Student: The surface our antibody Fv is modelled to cover is mostly helical, with a short loop alongside. It belongs to a DUF3263 domain-containing protein from Rhodococcus opacus.

The target sequence is: MNRTDRQIARFVVMWAPFGWPPEDNAFVEFGMTSERLYSRCIEIIAVARRNHDLAHEEQTLVSRLAAVLMRRRVARLSERVA

The starting binder is: VH: QVQLQESGPGLVKPSETLSLTCTVSGGSISSDYVIWGWIRQPPGKGLEWIGSIIGGRFTNYNPSLKSRVTISVDTSKNQFSLKMNSMTAADTAVYYCARSDLEFDYSPYGNRISAFDYWGQGTLVTVSS VL: QSALTQPPSVSGAPGQRVAISCTGSSANIGAGNYVHWYQQLPRTAPKLLIYGNSKRPSGVPDRFSGSQSGTSASLVITGLQPEDEADYFCQSWDSSLRATVFGTGTKVTVL

Modelled complex:
């Protein structure tokens, strides 16, 4: 996986105990809004899943990122229903 | 074994800034997926989370304290610190530093573990004129 | 401030069972966030007793057990011993506040 994708994935996974990264932190670190960060992570997962040469640590990171994205998707659906 | 030790002044005057340091041994302050926190306990009362820093990089603060709290890291000394501005008598408490080692649940719907498994002994900070 | 609610005190005779409730809300325990428990002996730092709702760290006796249901959690001590006399705190994550929250604390007295 390329360096930038790994840095973004690690950022999102490290924040996960506290939820989705705050807008200010995403902007300072990557110049992104929360929604752009989410869309970029979807792309990162898609690219990574087509890569058959991922190291074990990278495979674990991608799996954790996918789990975090699923939790955010469920949370956003719950907000719209409320 | 990871060990944590608080250091700093035991007495602070009203309106002044508290500065505490936690020295970590037996582990790196910059380890990814490790959470370093500050928790306080007024005498005879319960625990209140002040804030945490993740992997030596990202801070999260108790919303009720956020405007006057800063947590920072000195990687060269393997330390993390608490600054709290505008101290009052209500801030008199035992201050603890603590570690949480993140265990990641691989389930798509899993919950994160953020338990504090190592604590310092605590340091009493009294705010008095 | 939003805290998890615990009874101020519970008591039992040696060998008996006591239970400590931890009542939260849909923003913390009810959001599916883990509950952790700490034991604090007099004049000492808190010690992790139960994590991830029900898991015991190495060295914690199996007479301590935790559970979670709905917006609440429970710590149960069976075979109560004199050394179990301490304060007990629950902890969870509050997704609305984006904050760690502790329970109000429960003093366990061994009669």
């Amino acid at each position: 996986m390329n360096r930038t994708d790994r840095q973004i994935a690690r950022f999102v996974v490290m924040w996960a105990p506290f939820g989705w990264p705050p807008e200010d932190n995403a902007f300072v670190e990557f110049g992104m809004t929360s929604e752009r960060l989410y869309s970029r992570c979807i792309e990162i997962i898609a690219v990574a899943r087509r890569n058959h040469d991922l190291a074990h640590e990278e495979q674990t990171l991608v799996s954790r990122l996918a789990a975090v994205l699923m939790r955010r998707r469920v949370a956003r659906l719950s907000e719209r229903v409320a | 074994q990871v060990q944590l030790q608080e250091s700093g002044p035991g007495l602070v005057k009203p309106s002044e800034t508290l500065s505490l340091t936690c020295t970590v041994s037996g582990g790196s302050i910059s380890s990814d997926y490790v959470i370093w926190g500050w928790i306080r306990q007024p005498p005879g009362k319960g625990l209140e989370w002040i804030g945490s820093i993740i992997g030596g990089r990202f801070t999260n603060y108790n919303p009720s304290l956020k405007s006057r709290v800063t947590i920072s890291v000195d990687t060269s000394k393997n330390q993390f610190s608490l600054k709290m501005n505008s101290m009052t008598a209500a801030d008199t408490a035992v201050y603890y530093c603590a570690r949480s080692d993140l265990e990641f649940d691989y389930s798509p719907y899993g919950n994160r573990i953020s338990a504090f498994d190592y604590w310092g002994q605590g340091t009493l900070v009294t705010v008095s004129s | 401030q939003s805290a998890l609610t615990q009874p101020p005190s519970v008591s039992g005779a040696p060998g008996q069972r006591v239970a400590i409730s931890c009542t939260g809300s849909s923003a913390n325990i009810g959001a599916g966030n883990y509950v952790h428990w700490y034991q604090q002996l007099p004049r000492t730092a808190p010690k992790l007793l139960i994590y991830g709702n029900s898991k015991r760290p190495s060295g914690v006796p199996d007479r301590f057990s935790g559970s979670q249901s709905g917006t609440s959690a429970s710590l149960v001590i069976t075979g109560l011993q004199p050394e179990d006399e301490a304060d007990y705190f629950c902890q969870s994550w509050d997704s609305s506040l984006r904050a760690t929250v502790f329970g109000t604390g429960t003093k366990v007295t061994v009669l």

Tutor: All the structures and binding effects here come from computation, not from laboratory measurement. H: and L: mark the binder's heavy and light chains, and residues without a prefix are the target's. Numbering runs sequentially along each chain. We judge each step against the parent, the best design so far.

Student: Compare H:D32->Q + H:P108->F, in CDR-H1 and CDR-H3, with the starting design. Which binds more tightly?

Tutor: The starting design is predicted to, so it stays. The swaps remove a charge and a rigid proline, but neither design docks reliably, so contacts cannot explain the difference.

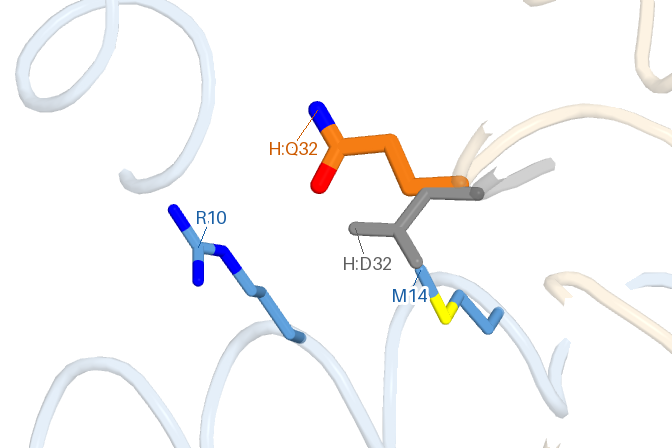
H:D32->Q near R10 and M14, with the old side chain gray, the new one orange and target residues blue. The close-ups each come from a single predicted structure, whose polar contacts are dashed; some don't hold up in repeat predictions, and the text doesn't count them.

Student: How does H:S52->N + H:F58->L, both in CDR-H2, rank against the parent?

Tutor: The parent is expected to bind more strongly. Placement is again uncertain, and the swaps' effects cannot be separated.

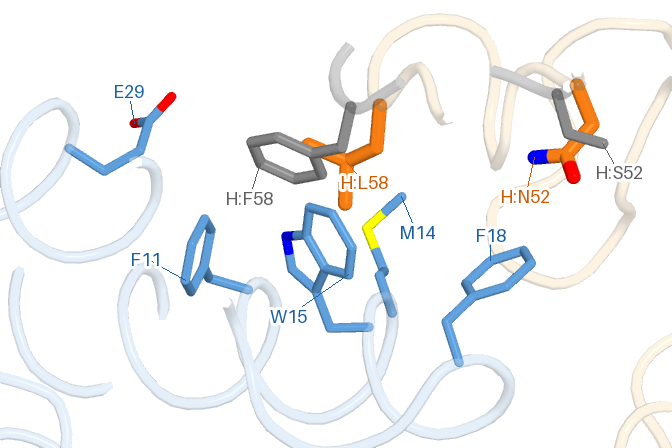
H:S52->N + H:F58->L with F11, M14, W15 and F18.

Student: Does H:F58->L alone gain or lose affinity?

Tutor: It loses predicted affinity. Leucine keeps the hydrophobic character but gives up the ring. That may matter, though there is no dependable pose to check.

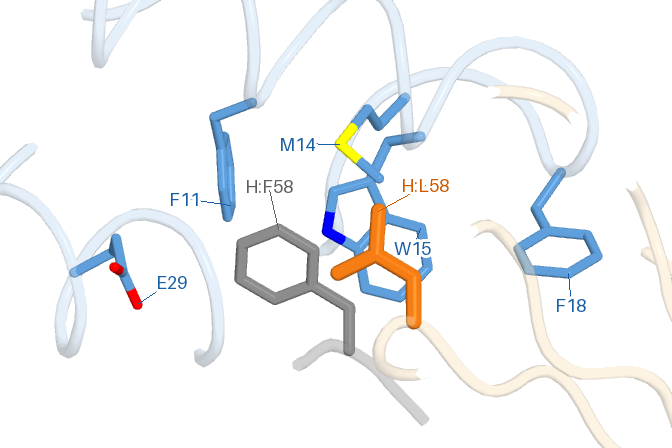
H:F58->L with F11, M14, W15 and F18.

Student: Which holds the target more tightly, H:L102->I in CDR-H3 or the parent?

Tutor: The variant, by prediction, and it becomes the parent. A credible pose emerges, with H:I102 against P17. Isoleucine branches closer to the backbone, which may steady the loop or fit the proline ring better.

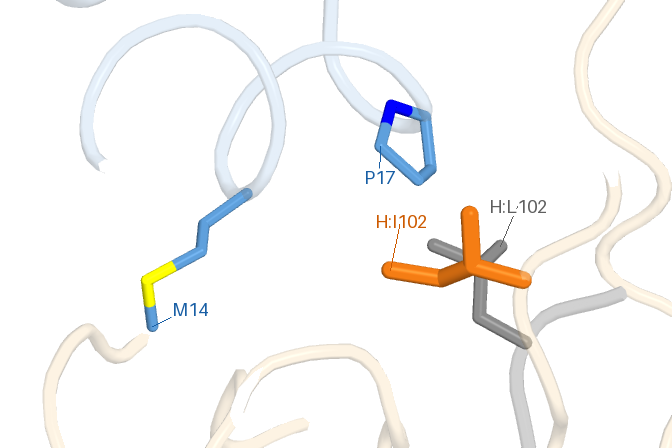
H:L102->I with M14 and P17.

Student: Where does H:I54->Q + H:F104->L rank?

Tutor: Far below the parent in predicted binding. H:I54 in CDR-H2 lies against M14 and F18, and H:F104 in CDR-H3 against R64, A67 and V68. With one made polar and the other smaller, the pose becomes unreliable. Either swap could be responsible.

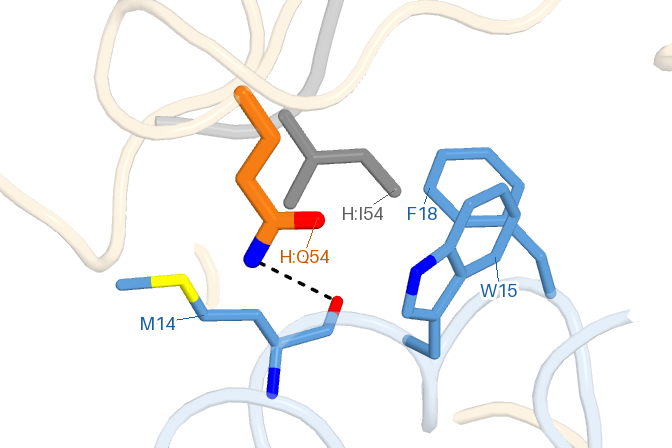
H:I54->Q with M14, W15 and F18.

Student: What does H:F58->T do to affinity?

Tutor: Computed affinity drops sharply, and the docking becomes uncertain. The phenylalanine nestles against F11, M14 and W15, a hydrophobic patch that threonine is probably too short and polar to cover.

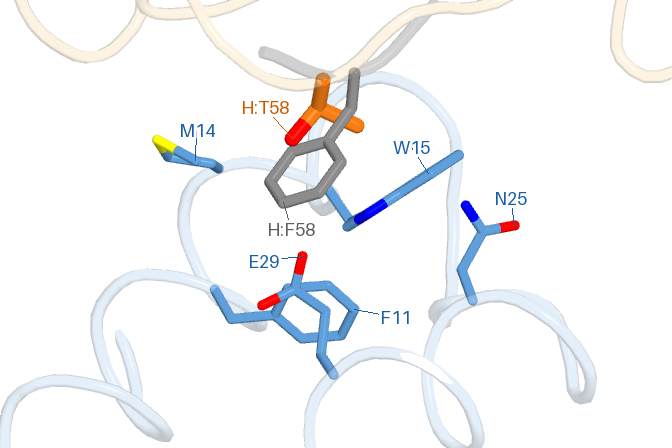
H:F58->T with F11, M14, W15 and E29.

Student: Compare H:F58->Y + H:R112->V with the parent. Which binds more tightly?

Tutor: The variant is predicted to, and both swaps carry forward. Tyrosine keeps a ring on F11, M14 and W15. In CDR-H3, valine meets A16 and P17 as arginine does, while H:F104 loses V68. An uncharged side chain plausibly suits that nonpolar spot, but neither swap can take the credit alone.

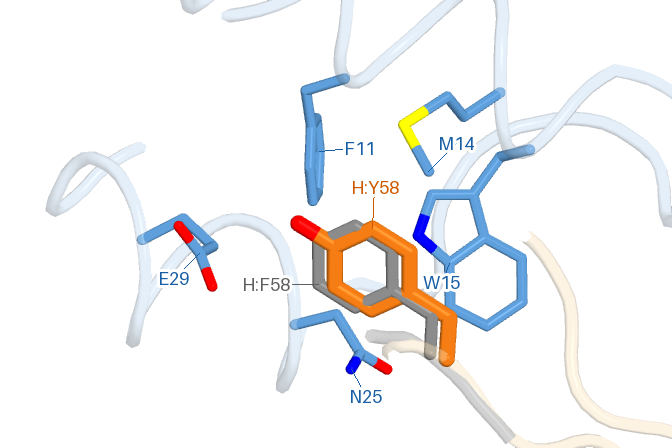
H:F58->Y with F11, M14, W15 and E29.

Student: How does H:F104->L rank by itself?

Tutor: The parent's modelled binding is much stronger. Phenylalanine touches both V13 and R64, whereas leucine keeps only R64, and H:D32 also slips off M14. The ring seems necessary to span the two helices.

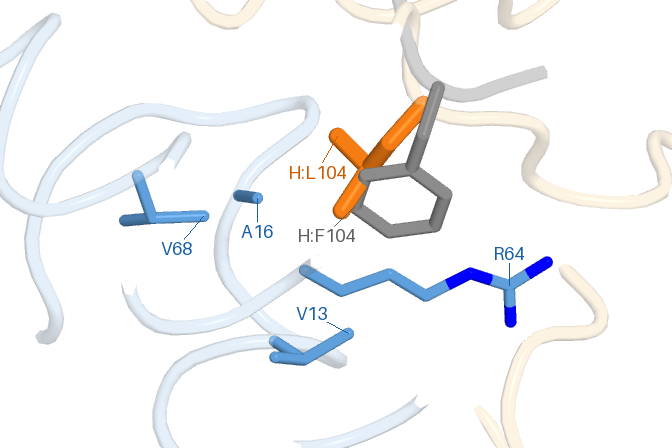
H:F104->L with V13, A16, R64 and V68.

Student: Does H:G110->D in CDR-H3 gain or lose affinity?

Tutor: It loses a great deal in the prediction. Glycine just grazes A67 and R71, and with aspartate there is no trustworthy pose. The loop may need glycine's small size or flexibility.

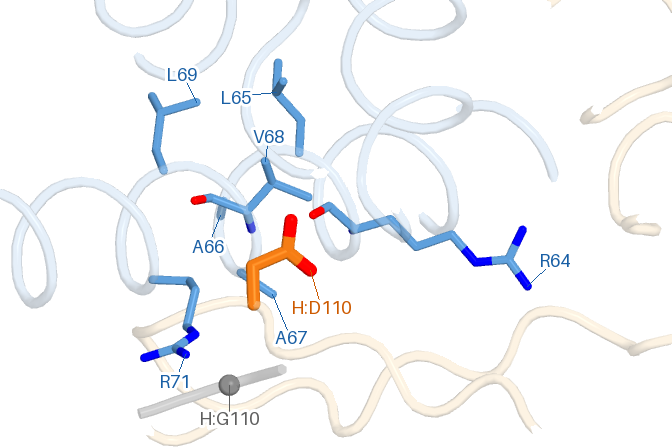
H:G110->D with A67, V68 and R71, the variant laid onto the earlier design's pose.

Student: Which binds more tightly, H:Y33->L + H:Y106->R or the parent?

Tutor: Neither; they look equivalent in the model, so the parent stays. In CDR-H1, H:Y33 rests on V13 and M14, while leucine only brushes them and R64. In CDR-H3, H:Y106 covers S63, R64 and A67, while arginine finds no lasting partner. H:I54 also trades P17 for W15, and H:S52 leaves F18. The contacts don't explain why these losses cost so little.

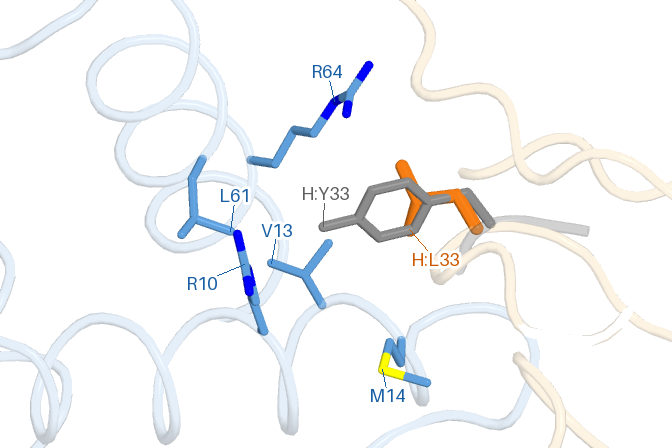
H:Y33->L with V13, M14 and R64.

Student: Rank H:N111->S, in CDR-H3, against the parent.

Tutor: Their predicted binding is about level, and we keep asparagine. It lies against R71, which the shorter serine hardly reaches, so that contact seems to add little here.

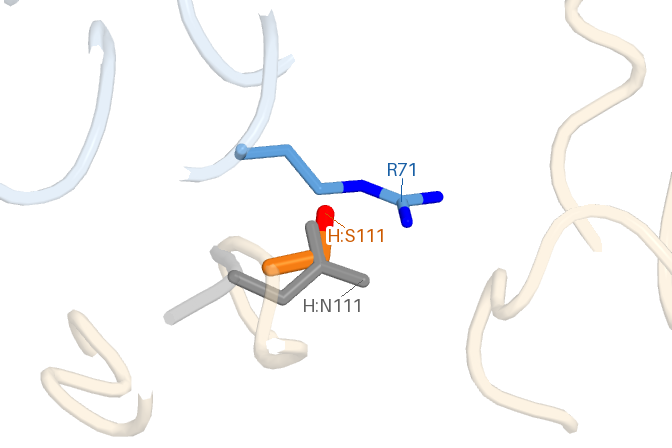
H:N111->S with R71.

Student: What happens to affinity with H:Y58->K?

Tutor: It is predicted to fall steeply, and the pose is no longer dependable. A flexible, charged lysine is probably a poor cover for F11, M14 and W15. Like the leucine and threonine results, this points to a need for a ring.

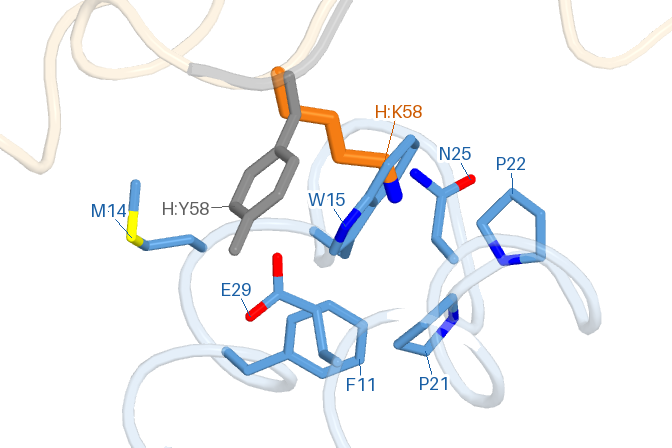
H:Y58->K with F11, M14, W15 and E29, the variant laid onto the earlier design's pose.

Student: Compare L:W93->L, in CDR-L3, with the parent.

Tutor: The variant is expected to bind far more tightly, and it becomes the parent. Both side chains touch F18, but with leucine, framework H:W49 reaches F18 too, and H:I54 and H:N60 meet W15. In exchange, H:S52 leaves F18, H:I54 leaves P17, and H:R57 loses its salt bridge to E29. Removing bulk may let the target's aromatic residues settle more snugly against the heavy chain.

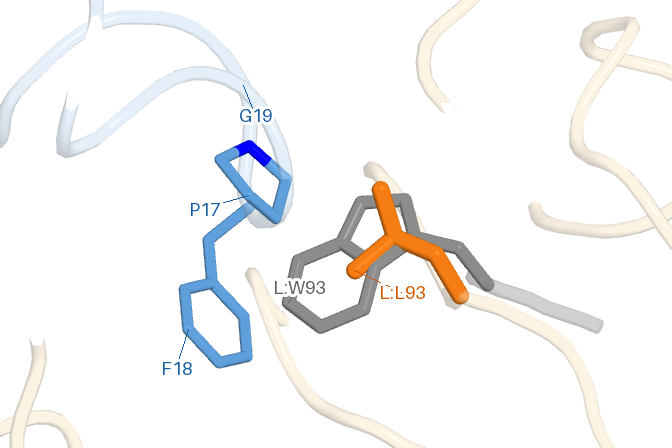
L:W93->L with P17, F18 and G19.

Student: Which ranks higher, H:G55->R in CDR-H2 or the parent?

Tutor: The parent has the stronger computed binding. Arginine presses on M14, which glycine only skims, and the H:S52 contact with F18 and the H:R57 bridge to E29 return. But it also puts a positive charge near R10. Repulsion, or the loss of glycine's flexibility, may outweigh those gains.

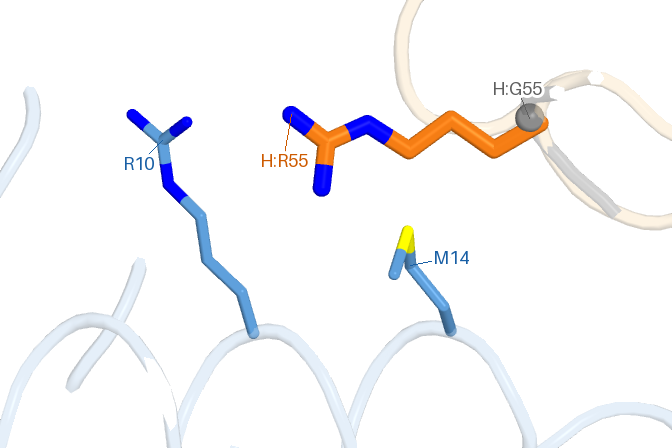
H:G55->R with R10 and M14.

Student: Does H:G55->I + L:A31->W gain or lose affinity?

Tutor: The predicted loss is large. Isoleucine sits against M14. In CDR-L1, where alanine scarcely meets R71, tryptophan lies on R71 and A75 and adds a backbone hydrogen bond to R71. Yet H:Y58 loses M14, H:F104 loses A16, and H:N111 loses its hydrogen bond to R71. Added bulk may shift the interface, though we cannot say which swap is responsible.

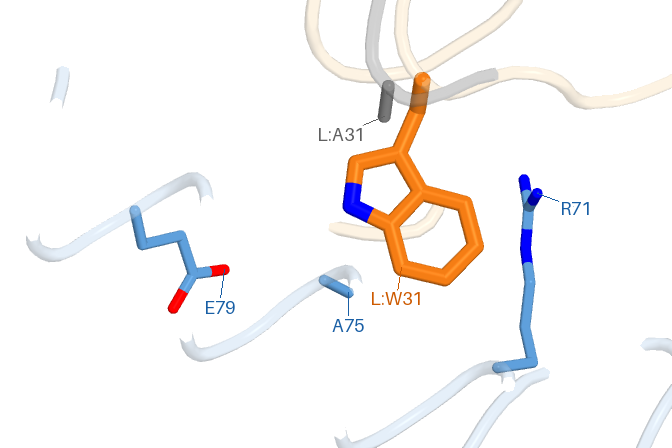
L:A31->W with R71, A75 and E79.

Student: How does H:G110->D compare on the current parent?

Tutor: The parent is predicted to bind more tightly. This time aspartate forms a salt bridge with R71, and H:Y109 gains a backbone hydrogen bond to it. However, H:N111 switches its hydrogen bond from R71 to the A67 backbone, and H:F104 trades A16 for V68. Both results suggest that replacing glycine disturbs the loop more than a charge pair can repay.

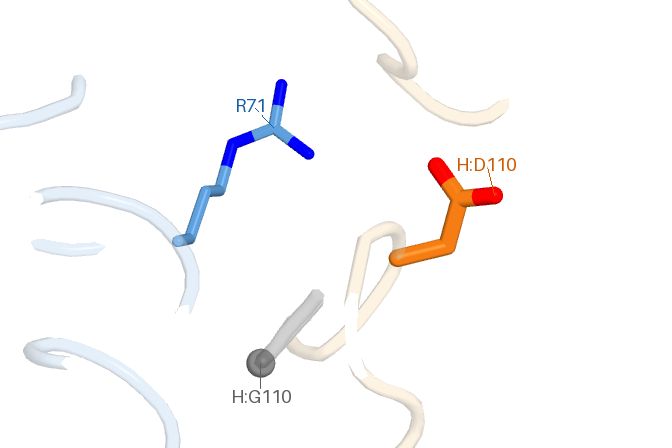
H:G110->D with R71, the old binder laid onto the new pose.

Student: Where does H:Y33->F rank?

Tutor: About even in modelled binding, so tyrosine stays. Both rings rest on V13 and M14, and H:F104 picks up V68. The hydroxyl appears dispensable.

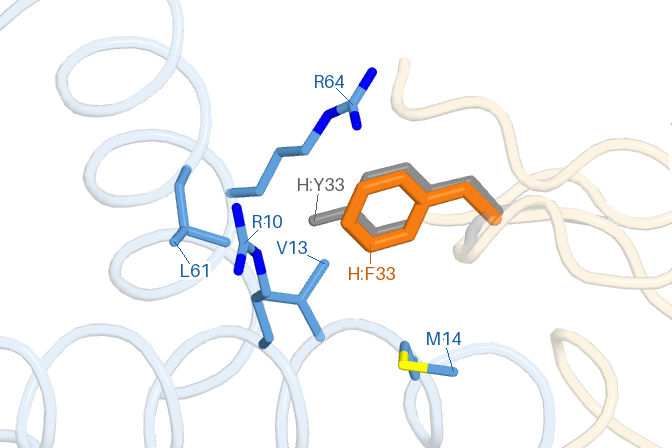
H:Y33->F with V13, M14 and R64.

Student: Does H:Y109->N + L:G32->N, in CDR-H3 and CDR-L1, change affinity?

Tutor: Predicted affinity is roughly conserved, and the parent stays. Tyrosine's contact with V74 goes, while each asparagine makes a backbone hydrogen bond to R71, which L:G32 only grazes. The gains and the loss may cancel.

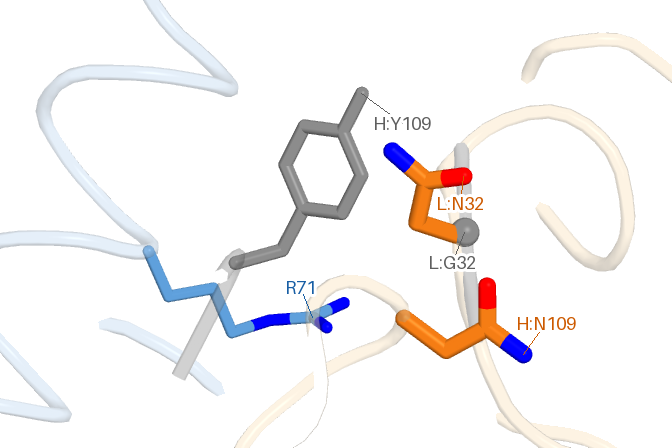
H:Y109->N + L:G32->N with R71, the old binder laid onto the new pose.

Student: Which design comes out best overall?

Tutor: The one carrying H:L102->I + H:F58->Y + H:R112->V + L:W93->L. It has a confident modelled interface and is predicted to bind far better than the start.

Its sequence is: VH: QVQLQESGPGLVKPSETLSLTCTVSGGSISSDYVIWGWIRQPPGKGLEWIGSIIGGRYTNYNPSLKSRVTISVDTSKNQFSLKMNSMTAADTAVYYCARSDIEFDYSPYGNVISAFDYWGQGTLVTVSS VL: QSALTQPPSVSGAPGQRVAISCTGSSANIGAGNYVHWYQQLPRTAPKLLIYGNSKRPSGVPDRFSGSQSGTSASLVITGLQPEDEADYFCQSLDSSLRATVFGTGTKVTVL

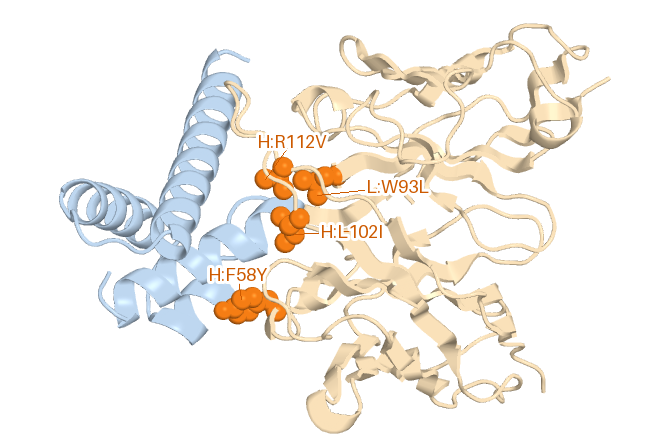
The whole final complex, with the target pale blue, the binder pale orange and side chains that differ from the start as orange spheres.

Student: So what does this target want from a binder?

Tutor: The predictions favor a close hydrophobic fit over the stretch from F11 to F18. The clearest needs are an aromatic ring at H:58, covering F11, M14 and W15, and phenylalanine at H:104, spanning V13, A16 and R64. They favor isoleucine at H:102 against P17, and leucine over tryptophan at L:93 beside F18. H:I54 and H:V112 add nonpolar cover, though neither is tested alone.

Around this core, H:D32 pairs with R10, and H:N111 and L:N33 hydrogen-bond to R71. H:33, H:106, H:109 and H:111 look tolerant of the swaps tried, and extra bonds to R71 bring no net predicted gain. The models argue against non-aromatic residues at H:58, a smaller side chain at H:104, positive charge near R10, and replacing the glycines at H:55 and H:110, even when the replacement makes an attractive new contact.